Nanobody mutations against a Lactobacillaceae receiver domain

The nanobody covers a surface of helices and adjoining loops, where hydrophobic side chains lie among charged and polar ones. This surface belongs to the target, a cyclic-phosphate processing receiver domain-containing protein from Lactobacillaceae. All structures and effects on binding described here are computed, not measured.

Target sequence: MKLFLDDLRNVPEGWELVNTVPELEEVFLKHKDQVTHISLDNSLGWNTPQGKTFVDDFIEHQWDVENIWLHSSDFMAVDYMKEQLDIARRGGVISENIKVQIKNYPEDYK

Starting nanobody: QVQLQESGGGLVQPGGSLRLSCAASGTDIELRPMGWYRQAPGKERELVASISSKDITGYAESVEGRFTISRDNVKNTLYLQMNSLKPEDTAMYYCRDFSGGSWGQGTQVTVSS

Folding the sequences together gives this model.
């Protein structure tokens, strides 16, 4: 199962759309043995948690997934999310085997 | 159940050093992943240093080479040695036990000329 966090309607083929961080967390935790990929946008609307909040929760709860992709054009938020995940992976708080990648193009999702 | 008490914060000049301590009770910290977070005024709390159950460490780029996370299993205490302090290091510093999900109450570090 591949989860795509975005407030837009154009989800890549083979990915499941989640529109908010609370929805992503609910679906992820319910299906955690089946989820292989999570792709994060940061900006999800002005009245809801940003994608970086999922990264904060992921680290604080020591969650695990094979792949975390970052598809936001908000470069400051992407740098934050990548650095927080890198600190936690290098320090062994979450698995160092988690693949963290920046994926900004439609061709990355096939 | 698990209690964490930070200490060692204070006012220091730029370029100075402080050593933060996090005394734990209710569990042994040996073999537990631990971390130091900081929260500057008006900002969200962020992880700045982490240590694994096997004492493997990770650091934010802004503190790497200046900060050292370590533990003393006999004293059941986590440390953050902070050298070459800068004004941007001003924040409330929190200790975290990831296995138990506990936070300390924080200790203030203020770097001011």
């Amino acid at each position: 199962m591949k989860l795509f966090l975005d407030d837009l309607r154009n989800v890549p083929e083979g990915w499941e759309l989640v529109n908010t961080v609370p929805e992503l967390e609910e679906v992820f935790l319910k299906h955690k043995d089946q989820v292989t990929h999570i792709s994060l946008d940061n900006s999800l609307g002005w009245n809801t948690p940003q994608g970086k909040t999922f990264v904060d929760d992921f680290i604080e709860h020591q969650w695990d997934v094979e792949n975390i992709w970052l598809h936001s054009s908000d470069f400051m938020a992407v740098d934050y999310m990548k650095e927080q995940l890198d600190i936690a992976r290098r320090g062994g708080v979450i698995s160092e085997n988690i693949k963290v990648q920046i994926k900004n193009y439609p061709e990355d999702y096939k | 159940q698990v209690q964490l008490q930070e200490s060692g914060g204070g006012l220091v000049q730029p370029g100075g050093s402080l050593r933060l301590s996090c005394a734990a009770s209710g569990t042994d910290i040996e073999l537990r992943p631990m971390g130091w977070y900081r929260q500057a005024p008006g900002k969200e709390r962020e992880l700045v240093a982490s240590i694994s159950s096997k004492d493997i460490t990770g650091y934010a780029e802004s503190v790497e080479g200046r900060f050292t996370i370590s533990r003393d299993n006999v004293k059941n205490t986590l440390y953050l040695q902070m050298n070459s302090l800068k004004p941007e290091d001003t924040a409330m510093y929190y200790c975290r036990d990831f296995s138990g999900g506990s936070w300390g109450q924080g200790t203030q570090v203020t770097v001011s000329s």

Numbering is sequential along each chain and follows no antibody scheme. In the starting model, the binder's CDR2 lies along target Ile87 to Gly92, its CDR3 meets the area around target Glu60, and its framework Leu47 rests on target Ile87 and Ala88. Each step mutates the running best, initially this starting nanobody.

1. What does p.Ile51Tyr do in CDR2, where the isoleucine only grazes target Gly91? Prediction: A large loss, so the starting design stays. The variant cannot be placed reliably on the target. Since isoleucine makes so little contact, the bulky ring may instead disturb the way CDR2 is supported.

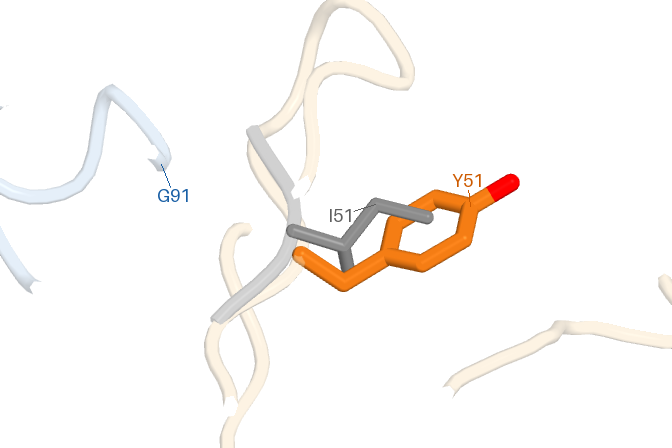
Close-up of p.Ile51Tyr near target Gly91, with the old side chain gray, the new one orange and target residues blue. Each close-up shows one of several predicted models, with close polar atoms joined by dashes; a bond that most other predictions lack is treated as absent in the text.

2. Binder Tyr59 in CDR2 makes a backbone hydrogen bond to target Arg90. How does p.Tyr59Pro fare? Prediction: The modelled interface deteriorates, and the mutation is dropped. The hydrogen bond survives, so the contacts do not explain the loss. Proline's ring may strain the local backbone.

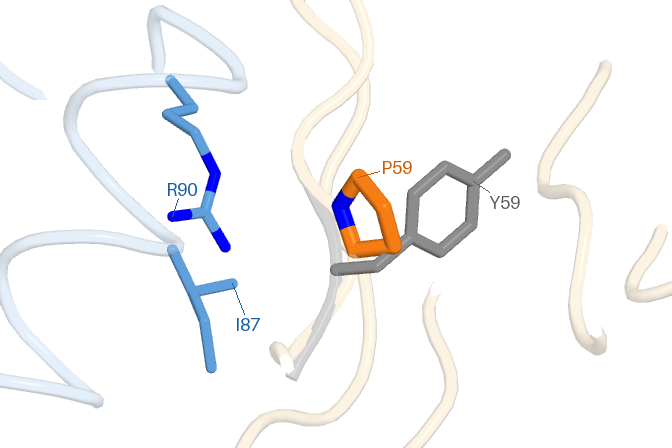
The p.Tyr59Pro site with target Ile87 and Arg90.

3. What follows from p.Gly58Gln, at a CDR2 glycine that brushes target Ile87, Arg90 and Gly91? Prediction: The modelled interface deteriorates sharply, and glycine stays. No dependable binding arrangement emerges. A side chain here probably prevents a close approach to the end of the target helix.

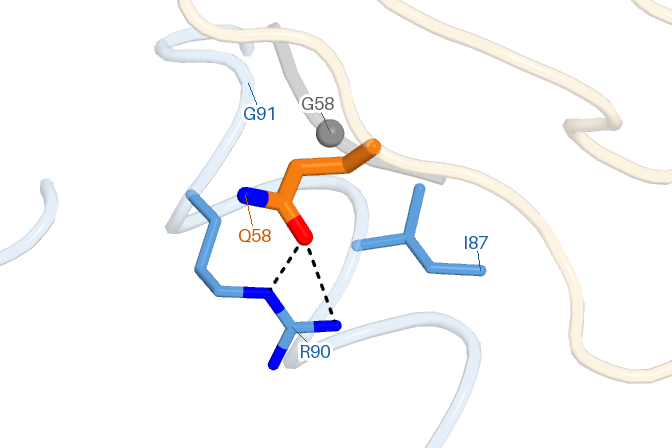
Target Ile87, Arg90 and Gly91 around p.Gly58Gln.

4. Binder Ser50 in CDR2 hydrogen-bonds to the backbone of target Ile87. What happens with p.Ser50Tyr? Prediction: It is expected to be very harmful and is discarded. The binder's position becomes uncertain. Tyrosine also has a hydroxyl, but likely holds it too far out to make serine's short-range bond.

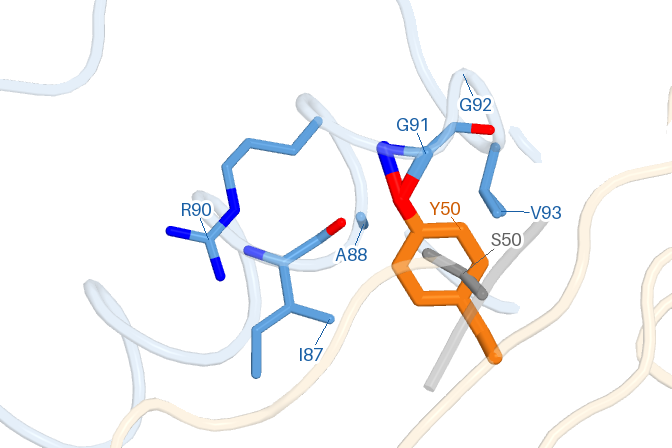
The p.Ser50Tyr site with target Ile87, Ala88 and Arg90 to Val93.

5. How does p.Phe98Lys affect CDR3, where the ring nestles against target Ile59, Glu60, Gln62 and Val93? Prediction: A large loss leaves the running best unchanged. The model finds no convincing complex. Although lysine might pair with target Glu60, it probably cannot replace a broad nonpolar face against target Ile59 and Val93.

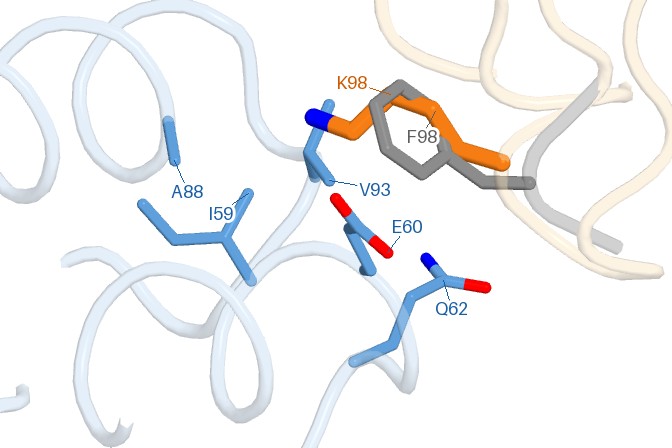
The p.Phe98Lys variant laid onto the earlier pose, with target Ile59, Glu60, Gln62, Ala88 and Val93.

6. What about p.Tyr59Val, at the CDR2 tyrosine whose backbone bonds to target Arg90? Prediction: The modelled interface improves, and this becomes the running best. The same bond remains, leaving the gain unexplained by contacts. Valine's preference for extended strands may suit this segment.

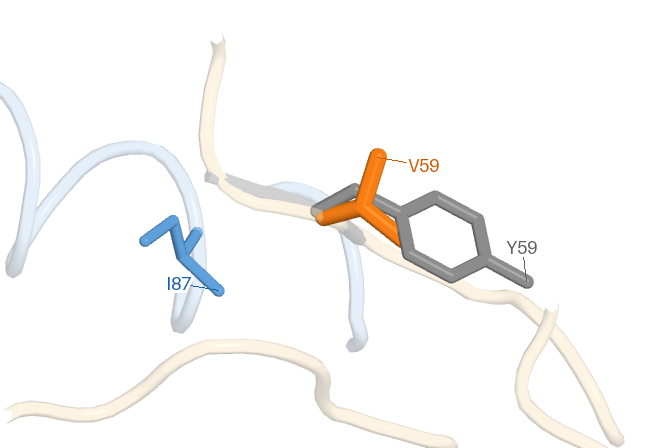
The p.Tyr59Val site beside target Ile87.

7. Binder Pro33 in CDR1 rests against target Val93. What does p.Pro33Ala bring? Prediction: A loss, so proline stays. Alanine still meets target Val93, and binder Arg96 even gains packing and a salt bridge with target Glu60. Losing proline's rigidity may outweigh those additions.

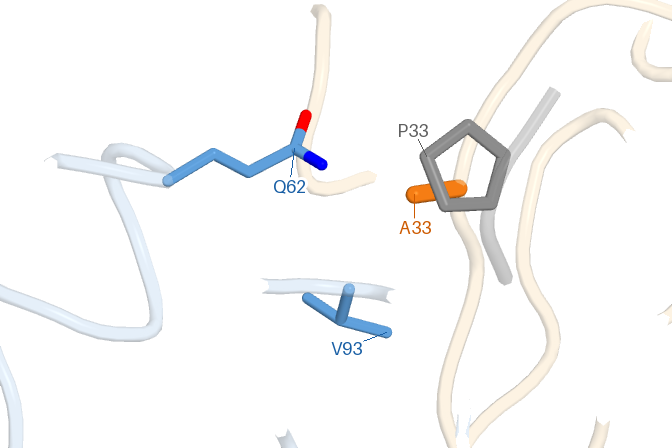
Target Gln62 and Val93 beside p.Pro33Ala.

8. What comes of p.Phe98Ser, which replaces the CDR3 ring lying against target Ile59, Glu60, Gln62 and Val93? Prediction: The modelled interface deteriorates greatly, and phenylalanine is retained. The variant has no trustworthy placement. Small, polar serine presumably leaves the hydrophobic patch uncovered.

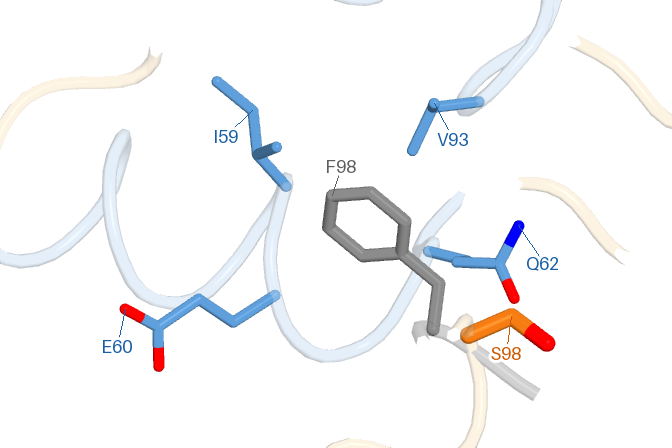
The p.Phe98Ser variant laid onto the earlier pose, with target Ile59, Glu60, Gln62 and Val93.

9. Binder Val59 bonds through its backbone to target Arg90. How does p.Val59Glu compare? Prediction: It is expected to be harmful, and valine stays. The backbone bond persists, but no salt bridge to the arginine appears. The cost may come from bringing an unpaired charge to the interface.

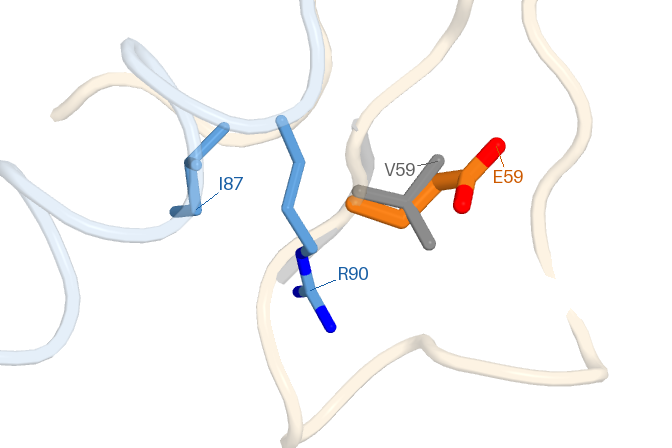
The p.Val59Glu site with target Ile87 and Arg90.

10. What is the effect of p.Pro33His, where the CDR1 proline leans on target Val93? Prediction: A large loss, and the mutation is set aside. The complex can no longer be modelled with confidence. Histidine may be too bulky and polar here, besides freeing the backbone.

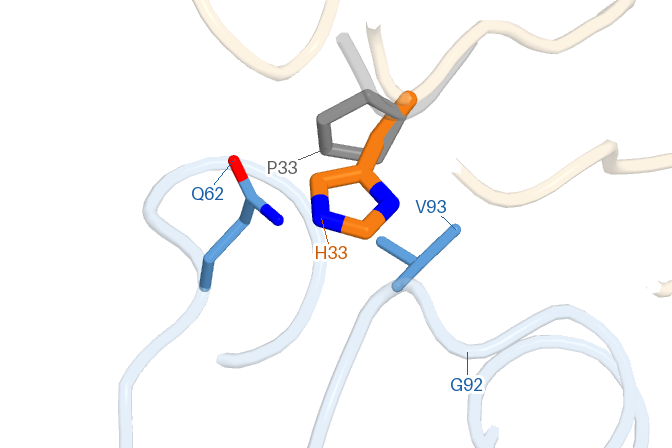
Target Gln62, Gly92 and Val93 around p.Pro33His.

11. And p.Pro33Leu, at that same contact with target Val93? Prediction: The modelled interface again deteriorates severely, so proline remains. No reliable fit is found. Taken with alanine and histidine, leucine suggests that this site needs proline's compact, rigid shape more than hydrophobicity alone.

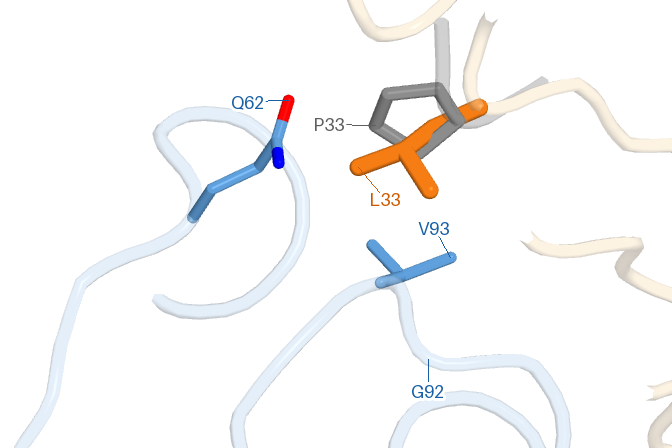
Target Gln62, Gly92 and Val93 around p.Pro33Leu.

12. Binder Ile56 in CDR2 lightly touches target Arg90 and Gly91. What does p.Ile56Arg do? Prediction: It is expected to be helpful and joins Val59 in the running best. Arginine keeps those faint contacts and also brushes target Gly92. A polar side chain may suit this rim position better than a hydrophobic one.

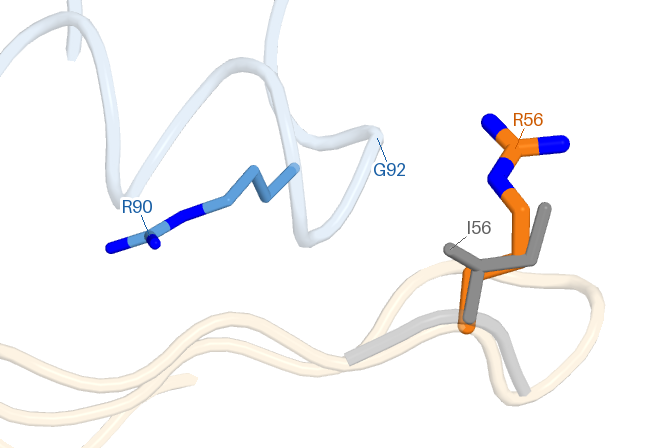
The p.Ile56Arg site with target Arg90 and Gly92.

13. How does p.Ser99Phe fare in CDR3, where serine just reaches target Gln62? Prediction: A loss, and serine is kept. Phenylalanine makes only the same glancing contact, so its ring probably stays exposed with little packing in return.

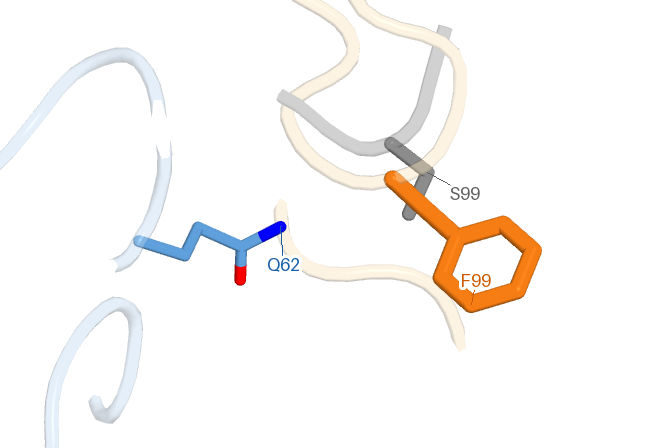
Target Gln62 beside p.Ser99Phe.

14. Binder Gly58 skims target Ile87, Arg90 and Gly91. What happens with p.Gly58His? Prediction: The mutation is expected to be very harmful and is not kept. As with glutamine, the binder finds no credible position, supporting the inference that there is little room for a side chain.

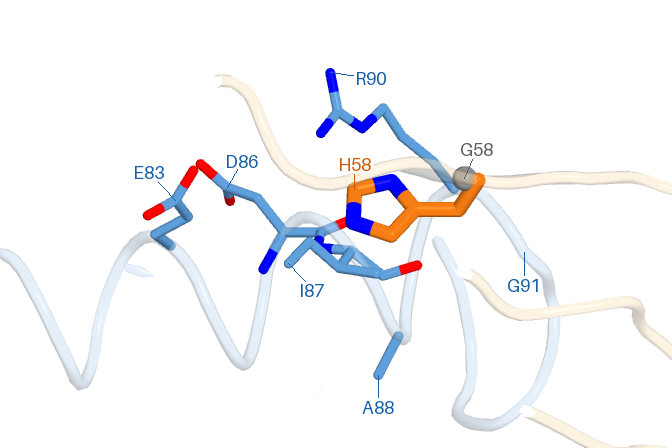
The p.Gly58His variant laid onto the earlier pose, with target Glu83, Asp86, Ile87, Ala88, Arg90 and Gly91.

15. What does p.Arg56Asn change, given the arginine's light contact with target Arg90, Gly91 and Gly92? Prediction: It is expected to be harmless but offers no clear gain, so arginine stays. Asparagine grazes target Arg90 and Gly91. The tie suggests that polarity matters more here than positive charge.

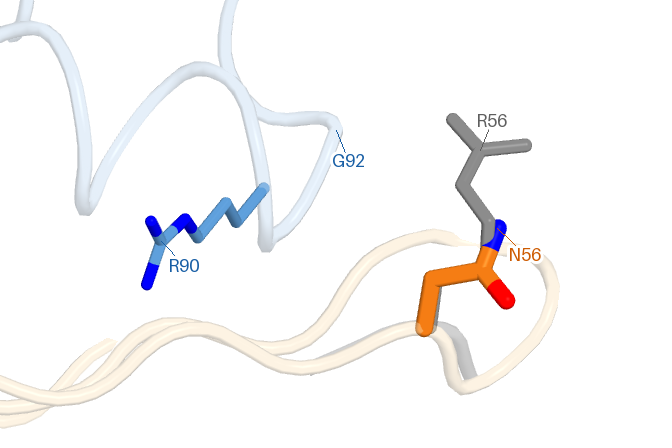
The p.Arg56Asn site with target Arg90 and Gly92.

16. With binder Val59 and Arg56 in place, how does p.Phe98Lys fare at the ring's contact with target Ile59, Glu60, Gln62 and Val93? Prediction: Once more a large loss, and phenylalanine stays. The placement is again unreliable, so the CDR2 changes apparently cannot compensate for the missing ring.

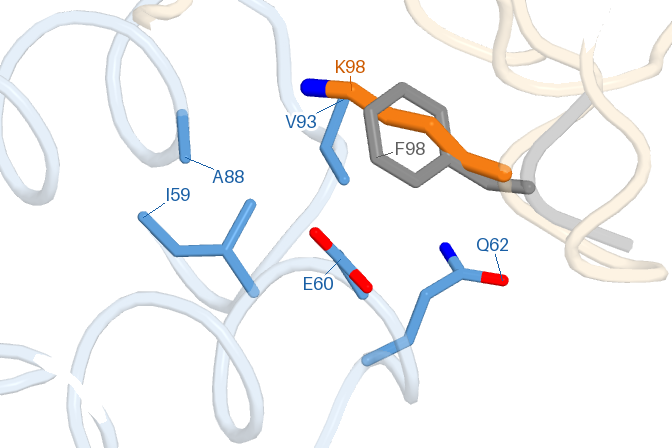
The p.Phe98Lys variant overlaid on the earlier pose, with target Ile59, Glu60, Gln62, Ala88 and Val93.

17. Binder Ser52 in CDR2 shares a backbone-to-backbone hydrogen bond with target Gly91 and sits against target Gly92. What follows from p.Ser52Gly? Prediction: The modelled interface improves, and the mutation enters the running best. The bond remains while the packing against target Gly92 goes. Glycine's flexibility may let the backbones settle together, though the contacts alone do not show why it helps.

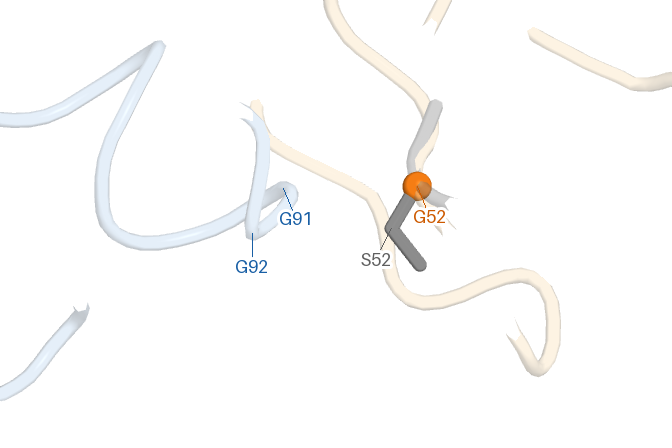
Target Gly91 and Gly92 beside p.Ser52Gly.

18. Binder Val59 now only brushes target Ile87 and Arg90. What does the reversion p.Val59Tyr do? Prediction: The modelled interface holds about steady, and valine stays. Tyrosine makes just a faint contact with target Ile87. Valine's earlier advantage seems to depend on the rest of CDR2, which has since changed.

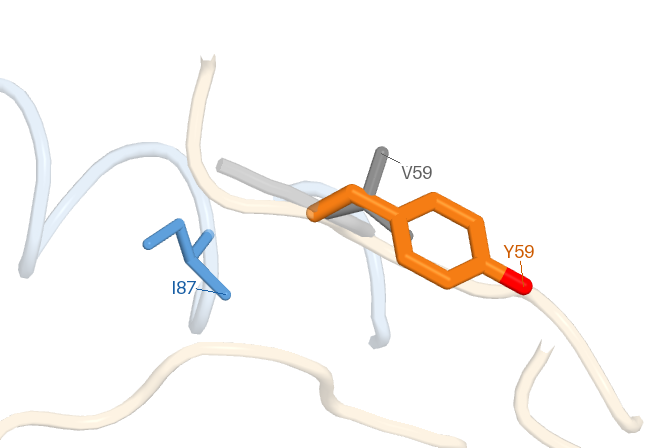
The p.Val59Tyr site beside target Ile87.

Which design is best overall? It is the one from step 17, combining p.Ser52Gly, p.Ile56Arg and p.Tyr59Val. It shows a large predicted gain over the start, and its interface is modelled with confidence.

Final nanobody: QVQLQESGGGLVQPGGSLRLSCAASGTDIELRPMGWYRQAPGKERELVASIGSKDRTGVAESVEGRFTISRDNVKNTLYLQMNSLKPEDTAMYYCRDFSGGSWGQGTQVTVSS

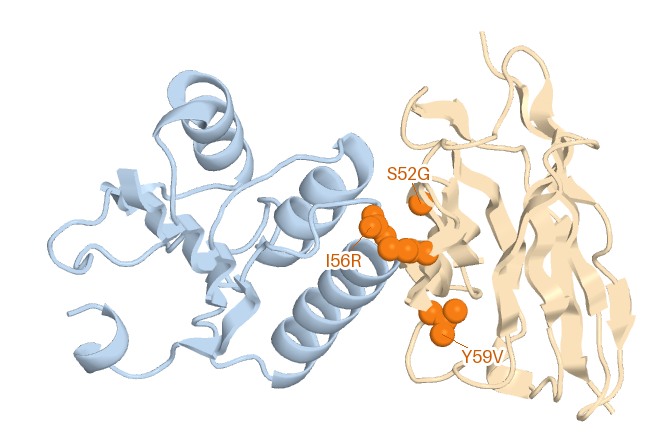
The whole final complex, with the target pale blue, the binder pale orange and side chains that differ from the start as orange spheres.

What does this target want from a binder? The predictions favor an aromatic ring at binder position 98, covering target Ile59, Glu60, Gln62 and Val93, and a compact proline at binder position 33 against target Gln62 and Val93. Binder Leu47 on target Ile87 and Ala88, and binder Arg96 on target Glu60, also form part of the modelled interface, though no step tests them.

Along the end of the target helix, the predictions favor small CDR2 residues: Ser50 bonding to the backbone of target Ile87, Gly52 bonding to target Gly91, and Gly58 apparently allowing a close approach. Binder position 56 does well with a polar residue. In the final model its arginine lies against target Gly91 and forms a salt bridge with target Glu96, although asparagine does about as well in step 15. Binder position 59 accepts valine or, in the final setting, tyrosine.

On the binder, the predictions argue against bulky replacements at 50, 51 and 58, giving up Pro33 or Phe98, proline or glutamate at 59, and phenylalanine at 99, where the target offers it little to rest against.